# Minibinder edits against a Limosilactobacillus oxidoreductase

The starting design was a helical minibinder of 68 residues, set against a short-chain dehydrogenase/reductase family oxidoreductase from Limosilactobacillus.

Target sequence: MKGNILVITGGLSGIGKGTALELAKENLTIIILDVQDKKAPDVIKQVELLGSECKYFHCDLTKRQEVDRGFEQIGKQYGRVDYAFNNAGRGILSKPFAKVNDSEIDSLIDLDIKAVMYCMINELKFMTEQHFGRIVNTTSGAGLVAGKGMALYSACKHAVVGLTKAAALDYAKKEITINAVAPGTIATELILPYKETAPEEFKKWEDSNPIGRLGKPAEIGHAVKFFFEDGSEFVNGVILPVDSGCVAGNF

Starting binder: SYPEEVAEKLVELSDEGDEDAIREYLQELRENDEDFIKDLYEIAADFADQNGYSSPFEVLEVLLSMIQ

In silico complex, binder last:
């Protein structure tokens, strides 16, 4: 990979951590923006054991000034941002849309939409000046299709798709690509113990995926790495499902 | 039953849209329930049954993310 500085949001857990570890094998400097301070020492150690440098900045991505300050610190210490994985986000409990209140609307828009925008604004300032950059955003299968009770979440993930496509066109002539991954159901360490607790229901959940199992965080990281690799310059504005075929059709 | 009563409370808190109250309630349950991890699956299953929109594991993922 021709660049060296990778920024990951939400990199201390789940898909973000799995991507950090998958990319750590590429001898990079991996900068994690998150709020989960207690997890940082362990994740840093794991990234470093795999051959990359790792730095953690505490950053509440819903606060524009904290995002701007975080990227200012990155500029002072490293001078560039070559790769960015804008992955921070969350879900909410499903409910009919009319039961969604203003606090939930604001909170989810702040994290799942605005945080991505704040990070991209900063990333693109570096990348435009550098004449090089690769951005990957995390959307979801809910950014491509929808389910009952998911209207707010799906709206936010569809917004990330629109943002990705439009920004990709804006920066195409500047040696910058902007793409997204749409993960399916991914097995984290917190969910795997329930395979023993409720094996029949867990099996049904696995079978709801075409491959008959949940995805691994590293499999999302592998897809993210593809967009960062040399030779991917013609891949731009792509929303890539990484879901064993969940959104490809009925099965 | 205990999982059903907790699920009814979570539906009530969810309908009010008070995610901080949900997080605080889940933290209290974790501190006071020796079998919290097992019970949380049953709570999620009862929530999904009462709500009708998500599988138990989809609910469980959200609940775990709130107390992570």
């Amino acid at each position: 990979m021709k660049g060296n500085i990778l920024v990951i949001t939400g990199g201390l857990s789940g898909i973000g951590k799995g991507t950090a570890l998958e990319l750590a094998k590429e001898n990079l400097t991996i900068i994690i923006l998150d709020v989960q301070d207690k997890k940082a020492p362990d994740v840093i150690k794991q990234v470093e054991l795999l051959g990359s440098e790792c730095k953690y900045f505490h950053c509440d991505l819903t606060k524009r000034q904290e995002v701007d300050r975080g990227f200012e610190q990155i500029g002072k210490q490293y001078g560039r941002v070559d790769y960015a994985f804008n992955n921070a986000g969350r879900g909410i409990l499903s409910k009919p849309f009319a039961k969604v209140n203003d606090s939930e609307i604001d909170s989810l828009i702040d994290l799942d939409i605005k945080a991505v925008m704040y990070c991209m604004i900063n990333e693109l300032k570096f990348m435009t000046e550098q004449h090089f950059g690769r951005i990957v955003n995390t959307t979801s299968g809910a950014g491509l299709v929808a389910g009952k009770g998911m209207a707010l979440y799906s709206a936010c993930k569809h917004a990330v798709v629109g943002l990705t496509k439009a920004a990709a066109l804006d920066y195409a002539k500047k040696e910058i690509t902007i793409n997204a991954v749409a993960p399916g159901t991914i097995a984290t360490e917190l969910i795997l113990p329930y395979k023993e607790t409720a094996p029949e229901e867990f099996k049904k959940w696995e079978d709801s995926n075409p491959i008959g199992r949940l995805g691994k965080p590293a499999e999302i990281g592998h897809a993210v790495k593809f967009f960062f690799e040399d030779g991917s310059e013609f891949v731009n504005g792509v929303i890539l499902p990484v879901d064993s075929g969940c959104v490809a059709g009925n099965f | 039953s205990y999982p059903e009563e907790v699920a009814e409370k979570l539906v009530e808190l969810s309908d009010e849209g008070d995610e901080d109250a949900i997080r605080e309630y889940l933290q209290e349950l974790r501190e006071n329930d020796e079998d919290f991890i097992k019970d949380l699956y049953e709570i999620a299953a009862d929530f999904a049954d009462q709500n009708g929109y998500s599988s138990p594991f989809e609910v469980l993922e959200v609940l775990l993310s709130m107390i992570q």

The binder's fourth helix lay between the target loop carrying Ile92 and Leu93 and a largely nonpolar target patch that included Leu190, Ile191, Tyr194, Phe202 and Trp205. Its third helix also reached both regions, while binder Asp15 and Glu19 formed salt bridges with target Lys99 and Arg90, respectively.

All structures and outcomes here were computed, so experiments might show something different. Each design was made from, and compared with, the best one so far, called the template.

Design 1. With arginine in place of Ile37, in the binder's third helix, predicted affinity increased. Isoleucine had rested against target Tyr194 and made a backbone hydrogen bond to it; arginine kept only the packing. Nearby, binder Tyr41 traded contact with target Glu201 for Thr197. Arginine's long stem can lie along an aromatic ring, though the contacts did not clearly explain the gain. This became the template.

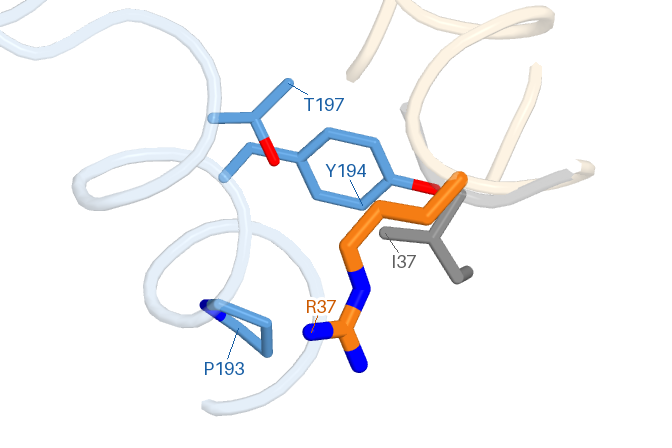
Arginine in place of Ile37 near target Pro193, Tyr194 and Thr197, with the old side chain gray, the new one orange and target residues blue. Throughout, dashed lines are the polar contacts of just the one model drawn; the description keeps to bonds found in a majority of the models.

Design 2. Aspartate in place of Phe57, in the fourth helix, made the binder far less likely to bind, by the model. The ring had nestled among target Ile191, Tyr194, Glu201, Phe202 and Trp205. The variant could not be placed with confidence, but a small acid would presumably suit this mostly nonpolar pocket poorly.

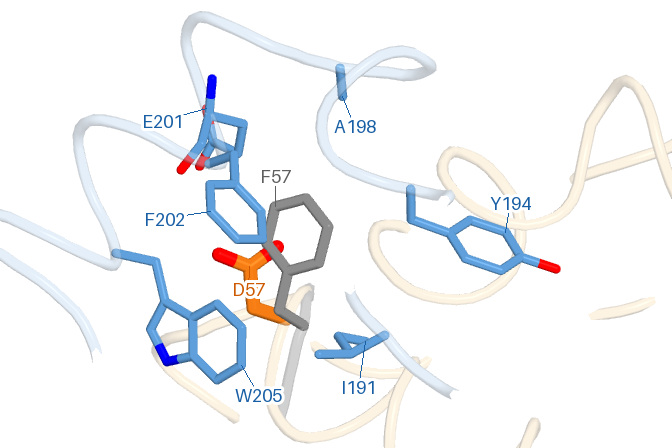
Aspartate in place of Phe57, overlaid on the earlier pose, with target Ile191, Tyr194, Phe202 and Trp205.

Design 3. Glutamine in place of Ser54, in the loop before the fourth helix, raised predicted affinity. In the template, serine had no consistent partner. Glutamine lay against target Ser94 and hydrogen-bonded to its backbone, and binder Tyr53 gained contact with target Lys95. The longer side chain probably brought its amide within reach of the target loop. The edit was kept.

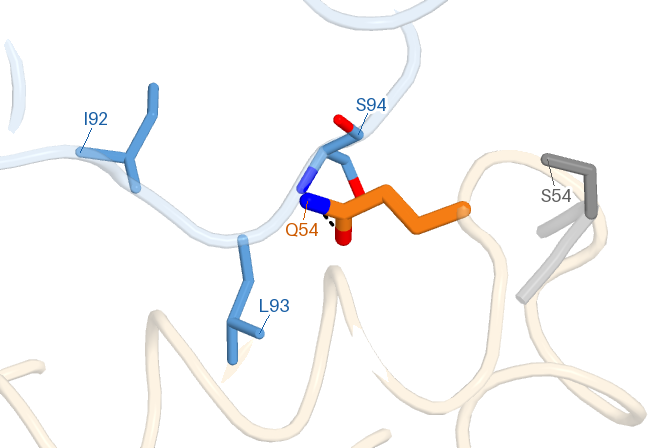
Glutamine in place of Ser54 beside target Ile92, Leu93 and Ser94, with the old binder overlaid on the new pose.

Design 4. With glycine in place of Tyr53 and phenylalanine in place of Leu63, predicted affinity was higher. Tyr53, in the same binder loop, had leaned on target Ser94, Lys95, Pro96, Lys148 and Gly149; glycine only grazed Ser94 and Lys148. In the fourth helix, Phe63 met target Leu93 as leucine had. A more flexible loop or a broader nonpolar contact might have helped, but neither edit could be credited alone. Both were carried forward.

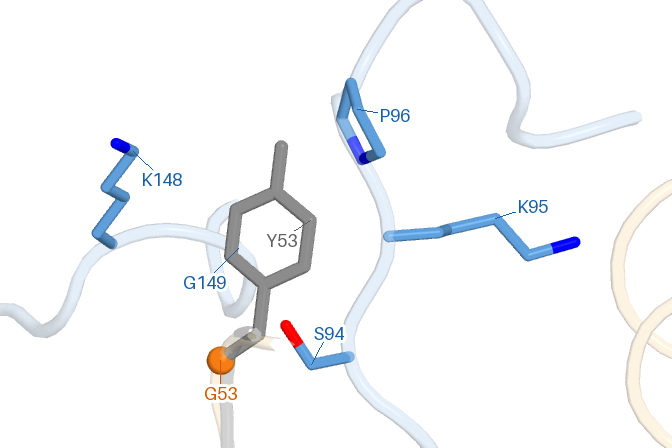
Glycine in place of Tyr53, with target Ser94, Lys95, Pro96, Lys148 and Gly149.

Design 5. Predicted affinity decreased with arginine in place of Glu61, in the fourth helix. Glutamate had only brushed target Ile186, Thr188, Ile191 and Trp205. Arginine pressed against Trp205, while binder Glu58 gained a hydrogen bond to that residue and binder Leu64 reached target Ile191. These added contacts did not account for the loss, and Glu61 stayed.

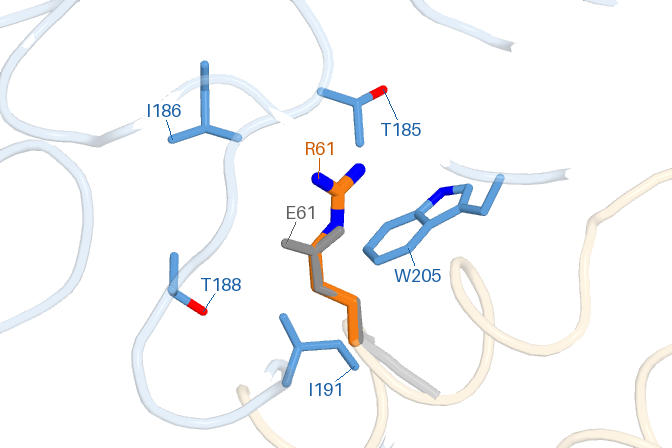
Arginine in place of Glu61 near target Ile186, Thr188, Ile191 and Trp205.

Design 6. Threonine in place of Glu58, also in the fourth helix, lowered predicted affinity. Glutamate had scarcely met target Trp205, whereas threonine hydrogen-bonded to it. The cost may have lain within the binder, since side chains branched at the beta carbon tend to suit helices less well. The template was unchanged.

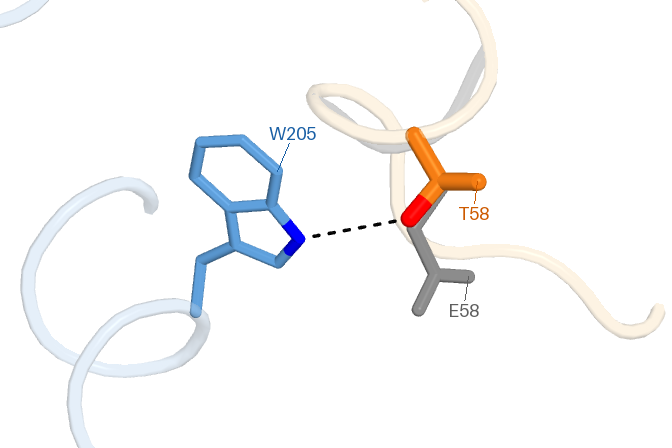
Threonine in place of Glu58 beside target Trp205.

Design 7. Glutamate in place of Asp15, in the first helix, left predicted affinity about the same. The salt bridge to target Lys99 gave way to glancing contact with Lys95 and Lys99. Keeping a negative charge near these lysines may have been enough. Asp15 was retained.

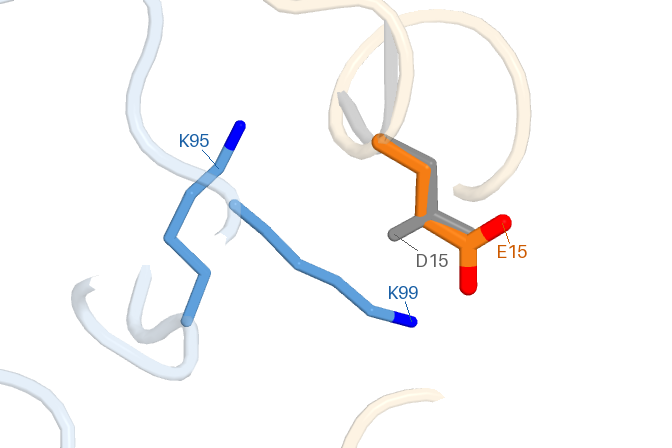
Glutamate in place of Asp15 near target Lys95 and Lys99.

Design 8. With asparagine in place of Ser14, in the first helix, the binder was more likely to bind, by the model. The backbone hydrogen bond to target Lys95 remained, and asparagine added packing against Leu93 and a hydrogen bond to the Ser94 backbone. Binder Leu64 also gained contact with target Ile191. As at position 54, an amide seemed well matched to the loop's exposed backbone. This became the template.

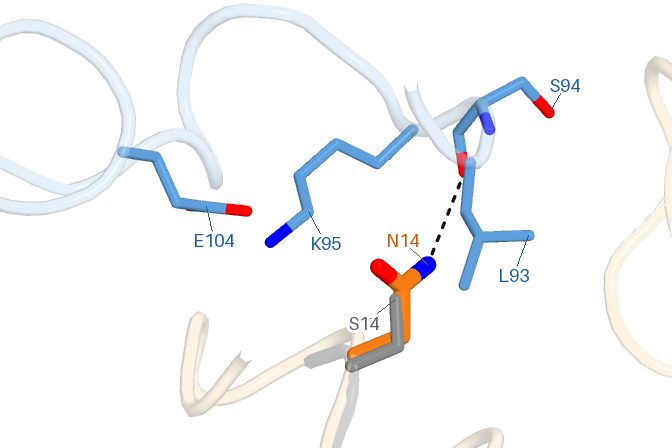
Asparagine in place of Ser14 beside target Leu93, Ser94 and Lys95.

Design 9. Alanine in place of Phe57 caused a large decrease in predicted affinity. The ring had contacted target Ile191, Tyr194, Ala198, Glu201, Phe202 and Trp205; alanine reached only Trp205. Contacts shifted elsewhere too, and binder Glu16 lost its backbone hydrogen bond to target Asn101. A methyl group probably left the pocket largely empty, and the edit was dropped.

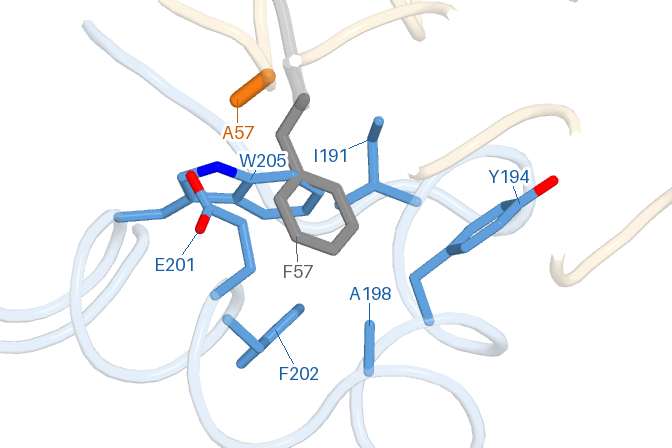
Alanine in place of Phe57 among target Ile191, Tyr194, Phe202 and Trp205.

Design 10. Predicted affinity was much lower with asparagine in place of Phe57. Of the ring's partners, only target Trp205 remained, and binder Pro56 and Leu60 lost their contacts with target Glu201 and Ile191, respectively. A small polar group apparently could not stand in for the ring even when uncharged. Phe57 stayed.

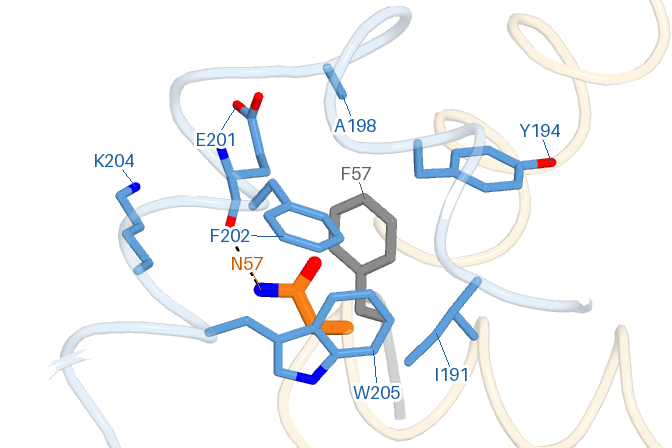
Asparagine in place of Phe57 among target Ile191, Tyr194, Phe202 and Trp205.

Design 11. Aspartate in place of Gln54 reduced predicted affinity. In this template, glutamine hydrogen-bonded to the backbones of target Ile92 and Ser94 and lay along Leu93 and Ser94. Aspartate bonded only to Ser94 and lost the packing. Like serine, it was probably too short, and it could not donate a hydrogen bond as an amide does. Gln54 was kept.

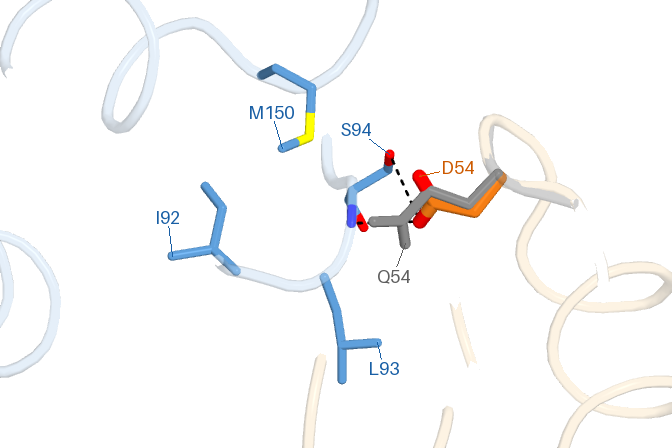
Aspartate in place of Gln54 beside target Ile92, Leu93 and Ser94.

Design 12. With isoleucine in place of Glu58, the binder was less likely to bind, by the model. Isoleucine sat more closely against target Trp205, but binder Pro56, Phe57 and Leu64 lost contact with target Glu201, Ala198 and Ile191, respectively. Like threonine, it introduced beta branching and removed a charge, either of which might have been costly. The edit was set aside.

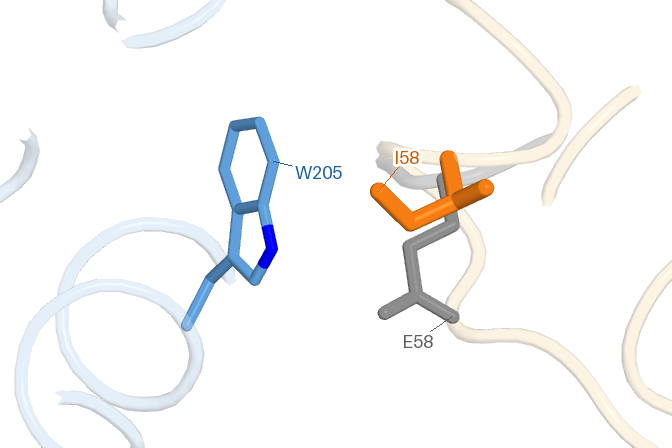
Isoleucine in place of Glu58 beside target Trp205.

Design 13. Leucine in place of Phe63, together with phenylalanine in place of Leu64, lowered predicted affinity sharply. Position 63 still met target Leu93, and Phe64 kept target Leu190 and Tyr194 but lost Ile191. Binder Phe57 also lost Ile191 and Ala198, and binder Arg23 came near the similarly charged target Arg90. The bulkier ring at 64 may have shifted the fourth helix, though the edits were not separated. Neither was adopted.

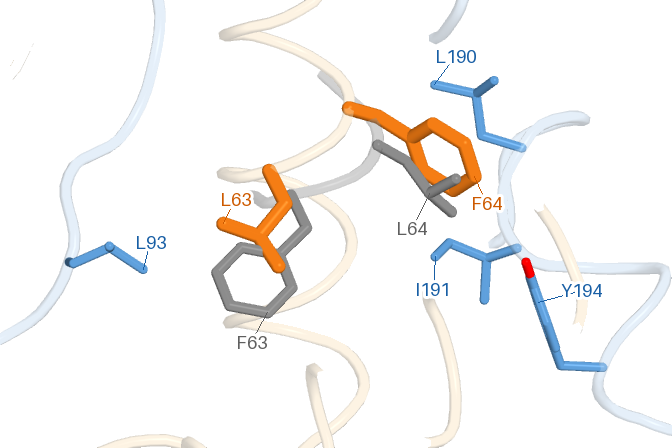
Leucine in place of Phe63 and phenylalanine in place of Leu64, with target Leu93, Leu190, Ile191 and Tyr194.

Design 14. Isoleucine in place of Phe57 brought a steep fall in predicted affinity. It held on to target Ile191 and Trp205 but not Tyr194, Ala198, Glu201 or Phe202. Nonpolar character alone seemed insufficient: every replacement here had lacked the ring's size and flat shape. The template stood.

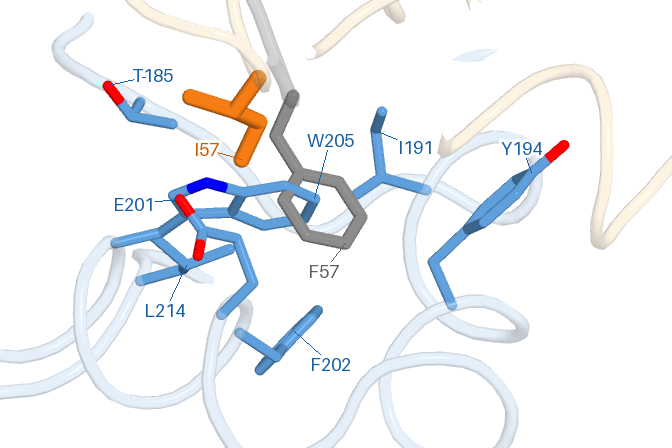
Isoleucine in place of Phe57 among target Ile191, Tyr194, Phe202 and Trp205.

Design 15. With threonine in place of Val59 and aspartate in place of Glu61, both in the fourth helix, predicted affinity was far lower. Position 59 skimmed target Leu93 before and after; Asp61 still brushed target Thr188 and Ile191 but no longer Ile186 or Trp205. Binder Pro56 and Phe57 lost contact with target Glu201 and Ala198, respectively. These small shifts hardly explained the drop, which might have reflected a less stable binder and could not be assigned to either edit. Both were discarded.

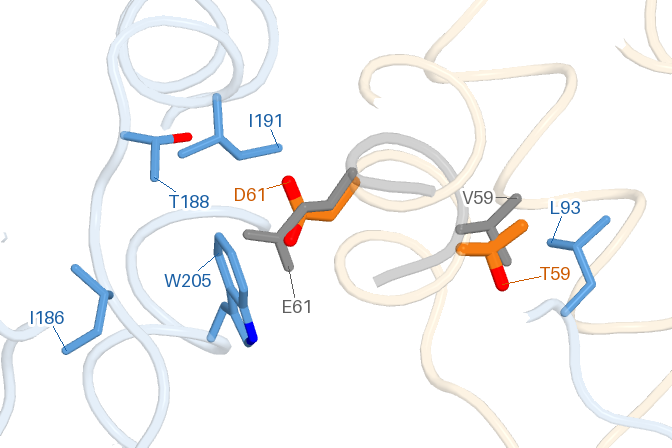
Threonine in place of Val59 and aspartate in place of Glu61, with target Leu93, Thr188, Ile191 and Trp205.

Design 8 was the best overall, carrying Asn14, Arg37, Gly53, Gln54 and Phe63. Its interface was modelled with confidence, and its predicted affinity was far higher than the starting design's.

Final binder: SYPEEVAEKLVELNDEGDEDAIREYLQELRENDEDFRKDLYEIAADFADQNGGQSPFEVLEVFLSMIQ

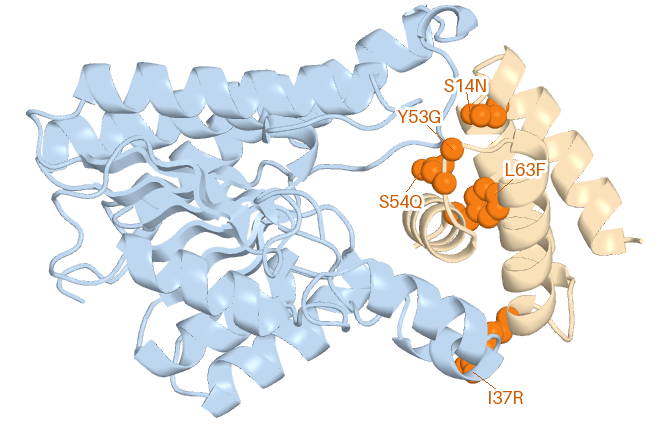
The final complex, with the target pale blue, the binder pale orange and side chains that differ from the start as orange spheres.

Against this target, the predictions favored a large aromatic side chain at binder position 57, in the pocket lined by target Ile191, Tyr194, Phe202 and Trp205. Binder Leu60, Leu64, Tyr41 and the favored Arg37 extended the packing around target Tyr194. At the target loop from Ile92 to Lys95, the predictions favored amides at binder positions 14 and 54 that could reach the backbone, while binder Phe47, Val62 and Phe63 covered target Leu93. Gly53 and Phe63 were supported only as a pair, and either acid served at position 15.

The predictions argued against smaller side chains at 57, aspartate at 54, beta-branched residues at 58 and arginine at 61, and against the combinations of Leu63 with Phe64 and Thr59 with Asp61. They favored leaving Glu58 and Glu61 alone, even where a replacement made closer contact with target Trp205.